The target is an HPr family phosphocarrier protein from Oceanidesulfovibrio.

Target sequence: MAERKDTMENAENGDVLTARTEVRVMNEQGLHARPAAKLAQEAQKYGCEVYLVAGDERVDAKSVVDILTLAAAHGTDLVLETQGEGASEAADRLALFFRNRFEDTV

Starting sequence of the minibinder: SEELAEAIQSAYFALNLIVENGLAEDLEAAKREVLPEEGELEGLSEEEAVAVIEKRLDAFMDEVVEKYRAEKAAKKAKKNQ

This is the structural model for those sequences.
């Protein structure tokens, strides 16, 4: 059964557009090299900043190595945080990408 | 097969990014270590072939991440002095 919280409130903070949404690692082997690469590649399509937050750790989601340092296992809840122009759309699209276990059309 | 092709493409992307960021020096050596040569995976199911590539990529990236963490720890120690 898929778990998602797509009702996260999008918030603007001063002059920076910021979006935050909860996502969960659905891959059985966790956020290992292949899904991390897919995520980084997808995130690089957006001009805004993209971060993954796991507890006290906050990493650049456009960097495969940074993502891998989280060592996020199957079932780990993360916060997907985007900042800048297009942040809300990027957060929505990337959250969907998480739910699809990093399968996309390209 | 589509799944095998995607696994290879994802691996190639990861390797390119690692070299671009200076975390590995020799892209061709990295490709030889992770990516299959023609015929190398002959006789394997798609699932088995993908698993081979993923295992190789994970092993390679584990070493890269370990080095990266060590470098970050060294920088943090210098900053605290």
């Amino acid at each position: 059964m898929a778990e998602r919280k797509d009702t996260m409130e999008n918030a603007e903070n001063g002059d920076v557009l910021t979006a935050r949404t909860e996502v969960r690692v659905m891959n059985e082997q966790g956020l290992h090299a292949r899904p991390a690469a897919k995520l980084a590649q997808e995130a690089q399509k957006y001009g805004c900043e993209v971060y993954l937050v796991a507890g006290d750790e906050r990493v650049d989601a456009k960097s495969v190595v940074d993502i891998l340092t989280l060592a996020a296992a199957h079932g780990t809840d993360l916060v997907l945080e985007t900042q800048g122009e297009g942040a809300s759309e990027a957060a929505d699209r990337l959250a969907l990408f998480f739910r699809n276990r990093f399968e996309d059309t390209v | 097969s589509e799944e095998l092709a995607e696994a290879i493409q994802s691996a190639y992307f990861a390797l390119n990014l690692i070299v671009e960021n200076g975390l590995a020096e020799d892209l061709e050596a990295a490709k030889r270590e992770v990516l299959p040569e023609e015929g190398e995976l002959e006789g394997l199911s798609e699932e088995e072939a993908v698993a081979v590539i993923e295992k190789r990529l994970d092993a390679f990236m584990d070493e890269v991440v370990e080095k990266y963490r060590a470098e970050k720890a060294a920088k943090k120690a210098k900053k605290n002095q």

Every structure and binding outcome here is a prediction from modeled complexes, not a measurement.

Are the binder mutations p.Glu54Asp and p.Leu57Phe likely to improve, impair or maintain binding? Likely improve it, by a wide margin. Both lie in helix 3. Asp54 keeps glutamate's salt bridge to target Arg34, while Phe57 extends leucine's contact with target Ala33 to Arg34 and Ala37. In helix 1, binder Phe13 gains target Gln44 and Val64, and Ala14 replaces Leu17 against that valine. The ring may fill the interface better, although this pair cannot apportion credit. The variant becomes the running best, with both mutations carried forward.

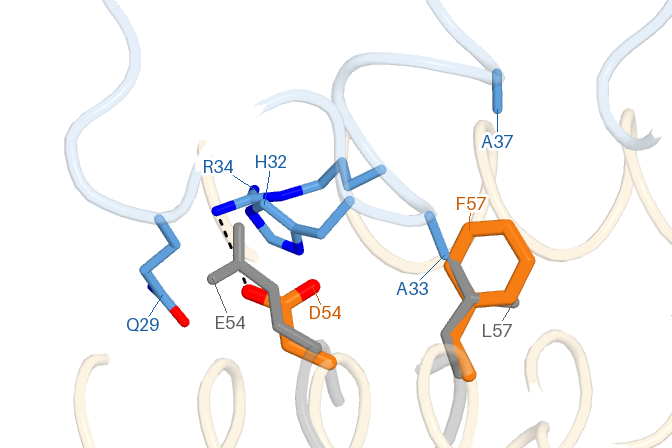
p.Leu57Phe and p.Glu54Asp near target Ala33, Arg34 and Ala37, with old side chains gray, new ones orange and target residues blue. Only one of the repeated predictions is pictured each time, with dashes for its possible hydrogen bonds; only those that persist from model to model count as bonds in the text.

Does p.Glu6Lys make a better, worse or equivalent binder? A far worse one, as modeled. Glu6, in helix 1, forms a salt bridge with target Lys38, whereas lysine only grazes target Arg34. Binder Glu3 also loses its bridge to Arg34, and Phe13 its contact with target Val64. A positive charge facing this basic patch is probably repelled.

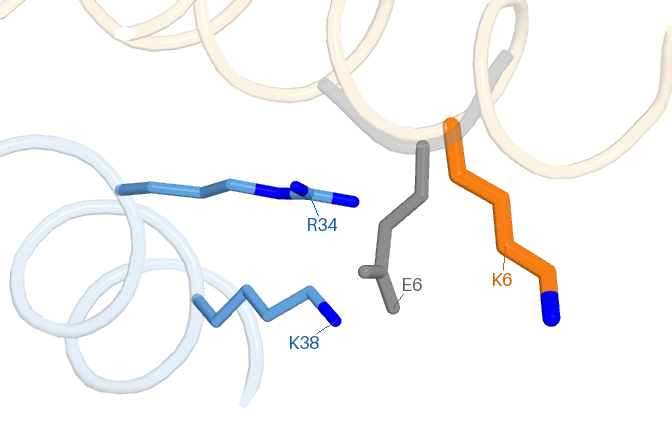
p.Glu6Lys near target Arg34 and Lys38.

What are p.Phe57Tyr and p.Arg69Leu likely to do to binding? Likely diminish it greatly. Tyr57 no longer reaches target Ala37, and Leu69, further along helix 3, touches target Thr69 without arginine's hydrogen bond to its backbone. Binder Phe13 also loses much of its packing. The added hydroxyl may fit poorly against the target helix, but either mutation could be responsible.

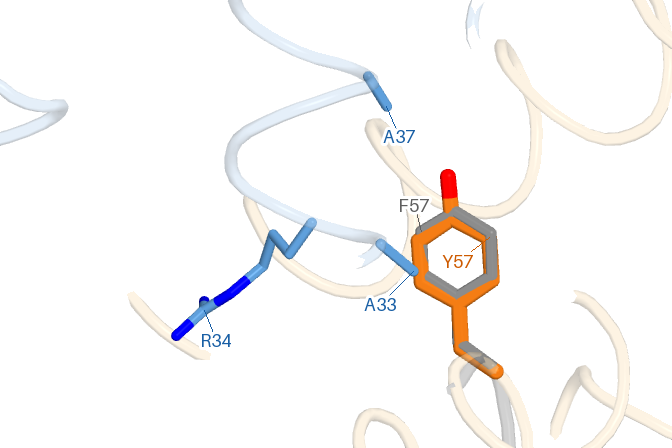
p.Phe57Tyr near target Ala33, Arg34 and Ala37.

Is the variant with p.Phe13Val and p.Asp54Glu affinity-enhancing, affinity-reducing or neutral? Strongly affinity-reducing, by prediction. In the running best, Phe13 spans target Ala40, Gln41, Gln44 and Val64, and Asp54 pairs with target Arg34. The variant yields no reliable placement on the target, so its contacts are unknown. Valine is plausibly too small to replace the ring.

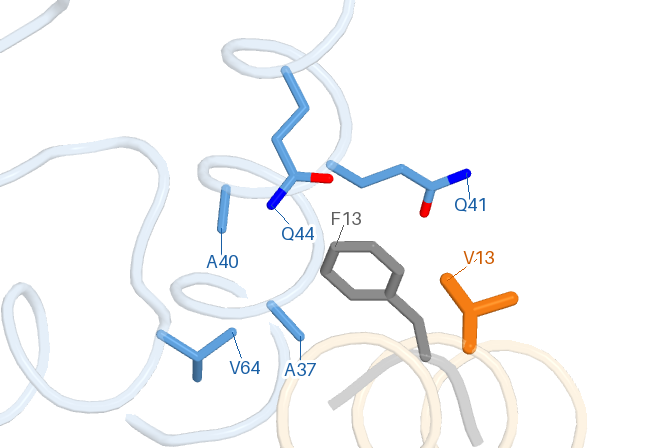
p.Phe13Val near target Ala40, Gln41, Gln44 and Val64.

Do p.Phe13Leu and p.Arg69Asp sacrifice binding strength? Yes, a large loss is predicted. Leu13 retains only target Gln41, and neighboring binder Ala14 comes away from target Val64. Asp69 gives up the backbone hydrogen bond and scarcely reaches target Thr69. Both shorter side chains shed contacts, so the blame cannot be divided.

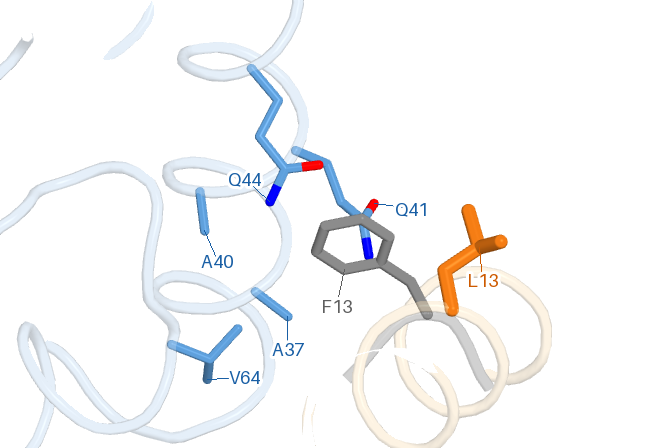
p.Phe13Leu near target Ala40, Gln41, Gln44 and Val64.

How would p.Asp58Leu change the binder's engagement with the target? It is predicted to weaken it severely. Asp58, in helix 3, rests against target His32 and hydrogen-bonds to both that residue and the backbone of Ala33. With leucine, no dependable complex emerges. A hydrocarbon side chain cannot make those bonds, which suggests that they anchor the binder.

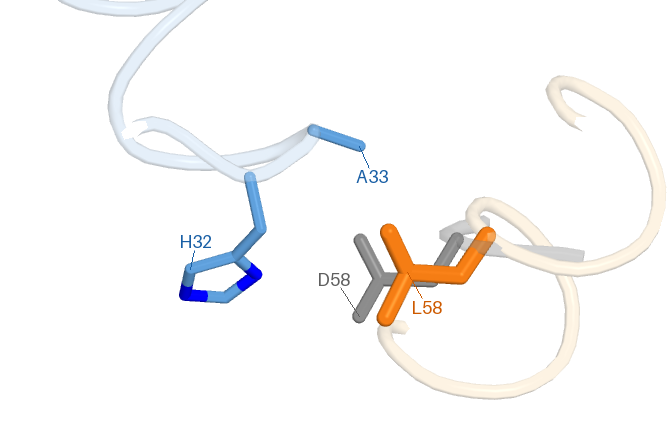
p.Asp58Leu, overlaid on the earlier design's pose, near target His32 and Ala33.

Is p.Leu17Gln likely to improve, impair or maintain binding? Likely improve it. Leu17, in helix 1, only skims the target. Glutamine settles against target Ser63 and hydrogen-bonds to the backbone of Lys62 and Val64. Its amide can both donate and accept hydrogen bonds, which seems to suit the exposed backbone where this loop enters a helix. This variant becomes the running best, and Gln17 is carried forward.

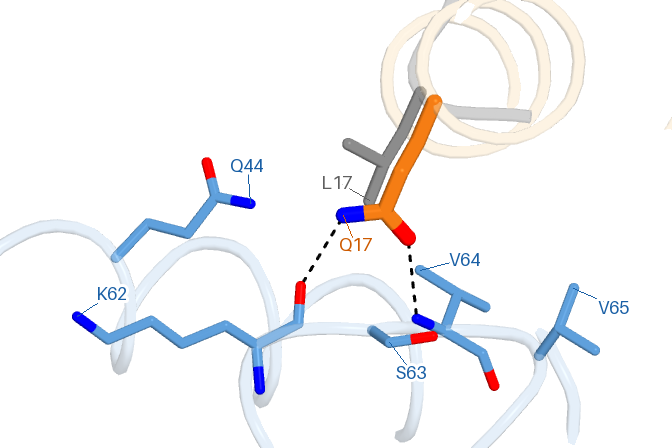
p.Leu17Gln near target Lys62, Ser63 and Val64.

Does p.Glu3Leu make a better, worse or equivalent binder? About equivalent, as modeled. Leucine loses the salt bridge to target Arg34 and hardly touches it. That bridge, at the start of helix 1, may be dispensable because binder Glu6 and Asp54 also pair with the arginine. With no clear gain, Glu3 stays.

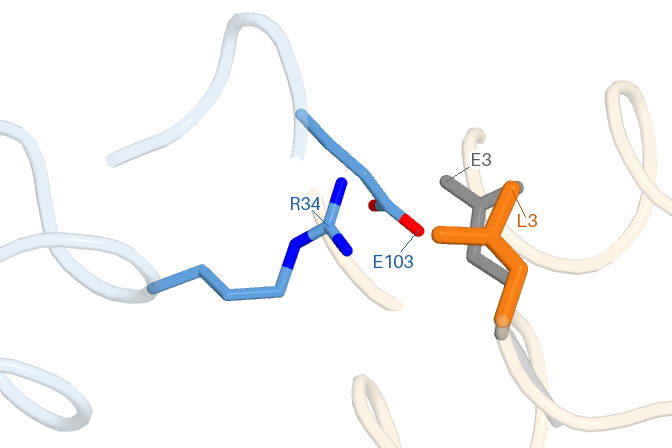
p.Glu3Leu near target Arg34 and Glu103.

What are p.Ala7Asp and p.Met61Asp likely to do to binding? Likely diminish it sharply. Asp7, in helix 1, adds salt bridges to target Arg34 and Lys38, but binder Glu6 loses its bridge to Arg34. Binder Ser10 replaces Gln9 in bonding to target Gln41. Asp61, in helix 3, still meets target Ala33 and Leu68, as methionine does. Burying a charge against these nonpolar residues may cost more than the new bridges return.

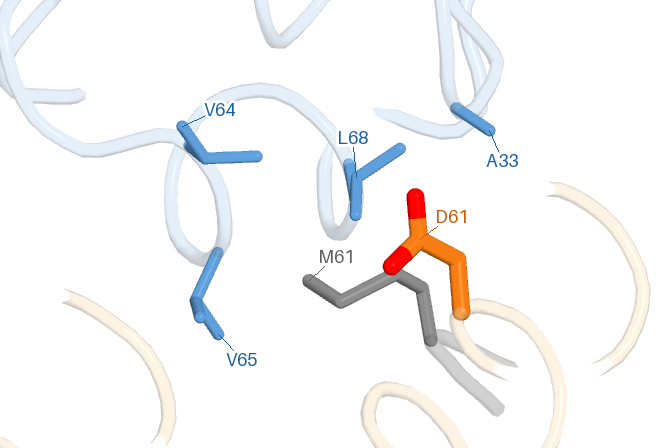
p.Met61Asp near target Ala33, Val64, Val65 and Leu68.

Is p.Glu6Ala affinity-enhancing, affinity-reducing or neutral? Roughly neutral, by prediction. Alanine forfeits the salt bridges to target Arg34 and Lys38 and just brushes the lysine. The earlier penalty for p.Glu6Lys therefore probably reflects an unwelcome positive charge more than missing bridges. The running best keeps Glu6.

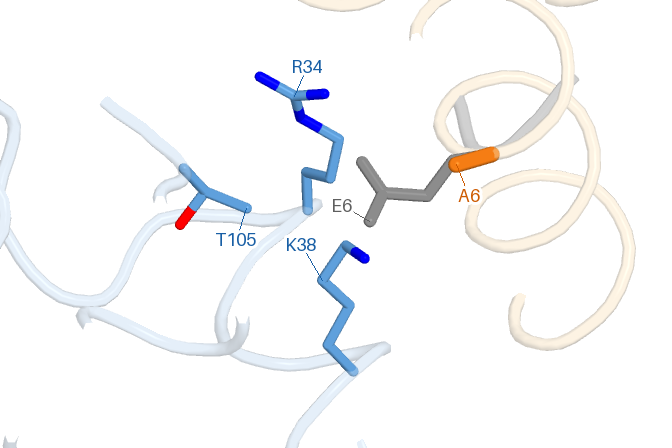
p.Glu6Ala near target Arg34 and Lys38.

Do p.Asp58Thr and p.Tyr68Glu sacrifice binding strength? Yes, some predicted strength is lost. Thr58 makes neither of aspartate's hydrogen bonds and only grazes target His32 and Ala33. Glu68, in helix 3, keeps target Val65 but loses tyrosine's packing on Thr69 and hydrogen bond to Asp66, an acid it may repel. Binder Met61 gains target Val64, apparently too little to compensate. Either mutation could explain the decline.

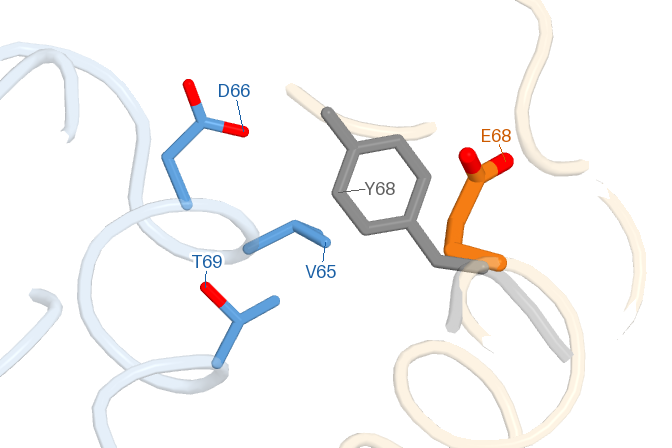
p.Tyr68Glu near target Val65, Asp66 and Thr69.

How would p.Met61Gln change engagement with the target? It is predicted to weaken it greatly. Glutamine touches the same target residues, Ala33 and Leu68, so the contacts alone do not explain the drop. Taken with the Asp61 variant, it suggests that this nonpolar patch poorly tolerates polar groups, even uncharged ones.

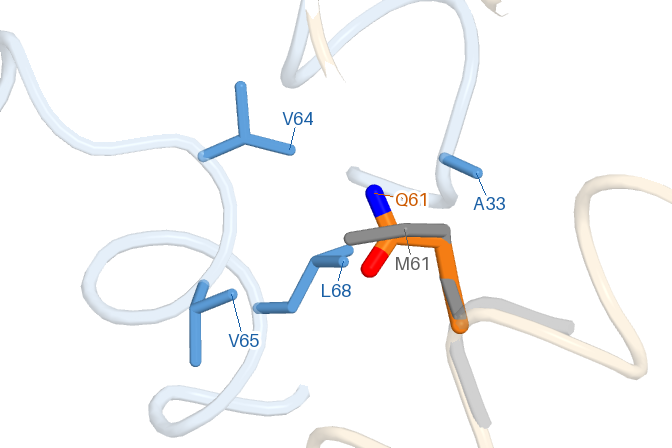
p.Met61Gln near target Ala33, Val64, Val65 and Leu68.

Is p.Ala14Trp likely to improve, impair or maintain binding? Likely impair it badly. Alanine rests on target Val64, and tryptophan adds Ala37, Ala40 and Gln41. Yet binder Glu3 and Glu6 lose their bridges to target Arg34. Since those bridges appear individually dispensable, their loss may be a symptom of the bulky ring displacing helix 1.

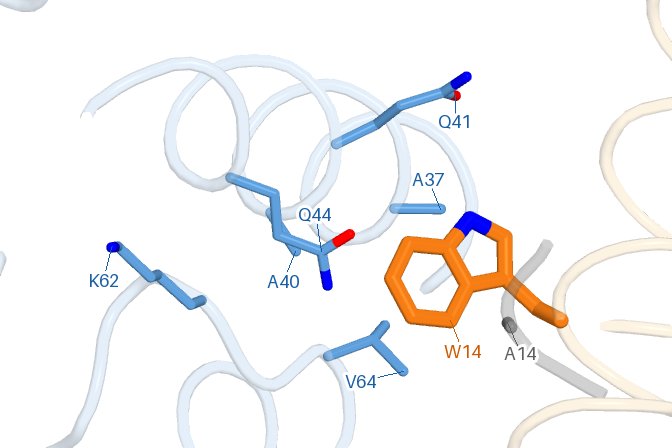
p.Ala14Trp near target Ala37, Ala40, Gln41 and Val64.

Do p.Gln17Leu and p.Met61Gln make a better, worse or equivalent binder? A far worse one, as modeled, with no trustworthy pose. Leucine cannot supply Gln17's bonds to the backbone of target Lys62 and Val64, and position 61 again turns polar where it faced target Ala33 and Leu68. The result agrees with the separate comparisons at both positions.

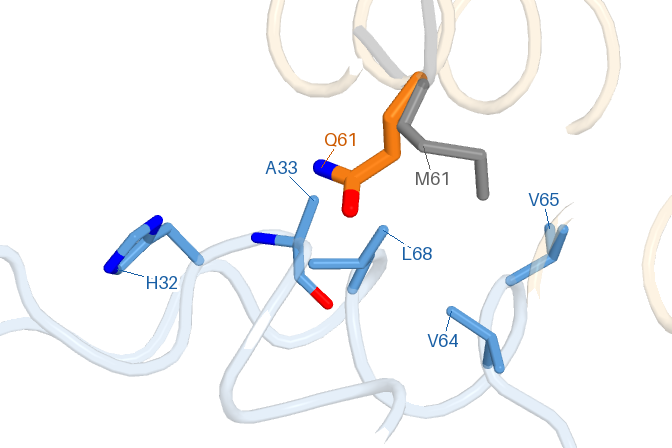
p.Met61Gln, overlaid on the earlier design's pose, near target Ala33 and Leu68.

What are p.Glu3Val and p.Glu6Asp likely to do to binding? Likely very little. Val3 gives up the bridge to target Arg34, as leucine did, while Asp6 preserves the bridges to target Arg34 and Lys38. Either acid seems able to reach these long, flexible side chains. Neither mutation is kept.

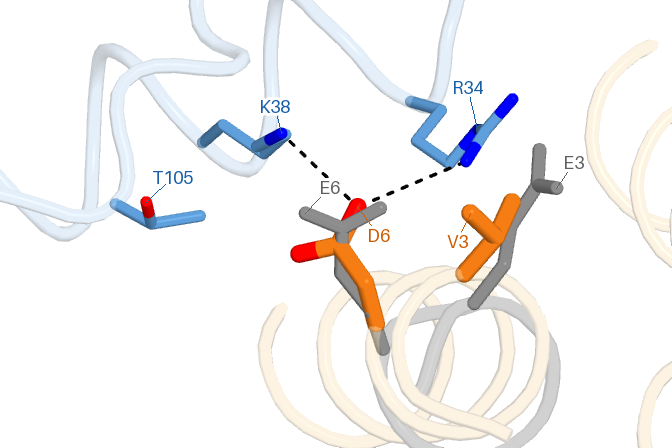
p.Glu6Asp and p.Glu3Val near target Arg34 and Lys38.

Is p.Asp54Glu affinity-enhancing, affinity-reducing or neutral? About neutral, by prediction, so Asp54 stays. Glutamate keeps the packing and salt bridge with target Arg34, although binder Ser10 loses touch with that residue. This reversal suggests that Phe57 supplied most of the first variant's gain, and that p.Phe13Val drove the loss when paired with p.Asp54Glu.

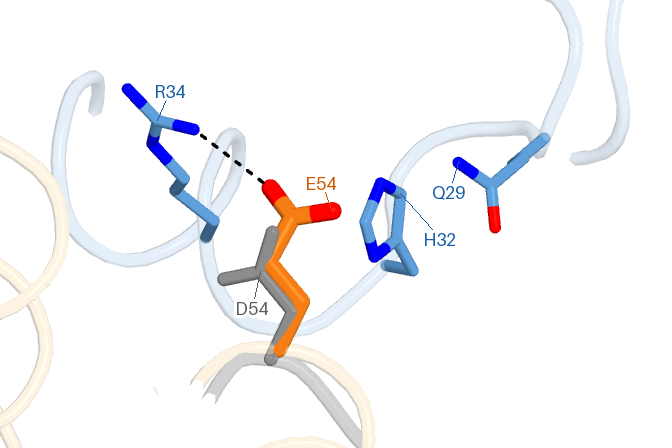
p.Asp54Glu near target Gln29, His32 and Arg34.

Does p.Leu23Ala sacrifice binding strength? No, predicted strength is essentially preserved. Leu23, in the loop after helix 1, leans on target Val65, which alanine scarcely reaches. This contact appears peripheral, and the running best is unchanged.

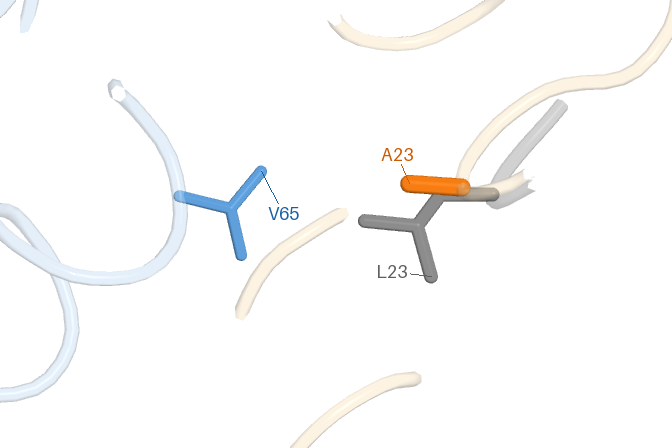
p.Leu23Ala near target Val65.

How would p.Glu3Lys and p.Arg69Phe change engagement with the target? They are predicted to leave it much the same, and neither is kept. Lys3 loses the bridge to target Arg34 and makes no lasting contact. Phe69 lies on target Thr69 without the backbone bond. Binder Val65 also loses that threonine, and binder Tyr68 its bond to target Asp66. These hydrogen bonds seem optional, unless the new ring compensates. That casts more suspicion on Tyr57 and Leu13 in the earlier pairs that replaced Arg69, without isolating either.

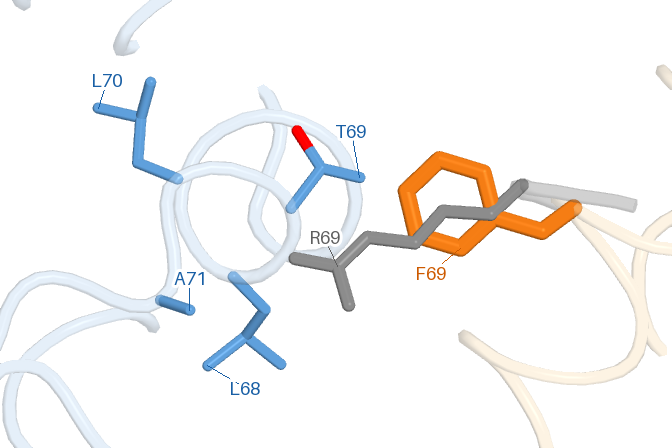
p.Arg69Phe near target Leu68, Thr69, Leu70 and Ala71.

Are p.Gln17Met and p.Tyr68Gln likely to improve, impair or maintain binding? Likely impair it. Met17 packs against target Ser63 and Val64 but lacks the amide's backbone bonds. Gln68 keeps target Val65 while losing Thr69 and Asp66. The weaker Leu17 design points to the missing amide, though losing the tyrosine ring may also contribute.

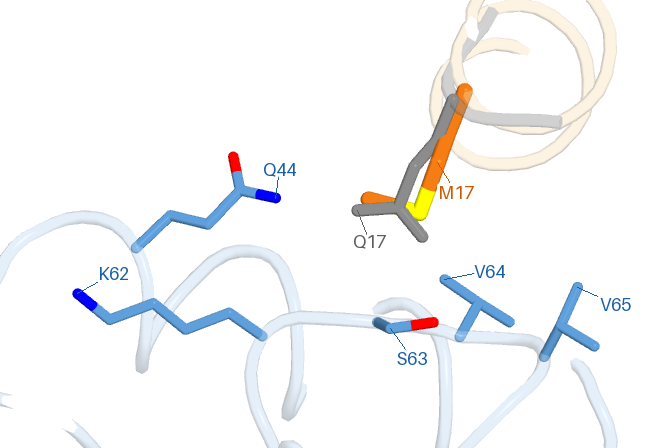
p.Gln17Met near target Lys62, Ser63 and Val64.

The best design overall carries p.Leu17Gln, p.Glu54Asp and p.Leu57Phe. It is predicted to bind far better than the starting design, with a confidently modeled interface.

Final sequence: SEELAEAIQSAYFALNQIVENGLAEDLEAAKREVLPEEGELEGLSEEEAVAVIDKRFDAFMDEVVEKYRAEKAAKKAKKNQ

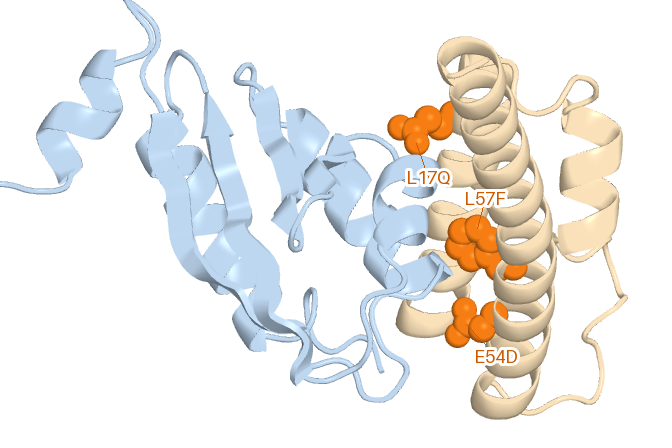
The final complex, with the target pale blue, the binder pale orange and the side chains that differ from the start as orange spheres.

Against this target, the predictions favor a nonpolar core flanked by well-placed hydrogen bonds. The binder's core has Phe57 against target Ala33, Arg34 and Ala37, Met61 against Ala33 and Leu68, and Phe13 across Ala40, Gln41, Gln44 and Val64, with a small residue at position 14. Binder Asp58 bonds to target His32 and the Ala33 backbone, and binder Gln17 to the backbone of target Lys62 and Val64. Either acid serves at position 54, facing target Arg34. Tyr68 is worth retaining, although it was only changed in pairs, while binder positions 3, 23 and perhaps 69 allow more freedom.

The predictions disfavor lysine at binder position 6, bulk at 14, leucine in place of Gln17 or Asp58, and polar side chains at 61. Less certainly, they disfavor smaller residues at 13 and tyrosine at 57. Extra contacts and salt bridges do not by themselves improve predicted binding, since each side chain must also suit the space and polarity of the surface it meets.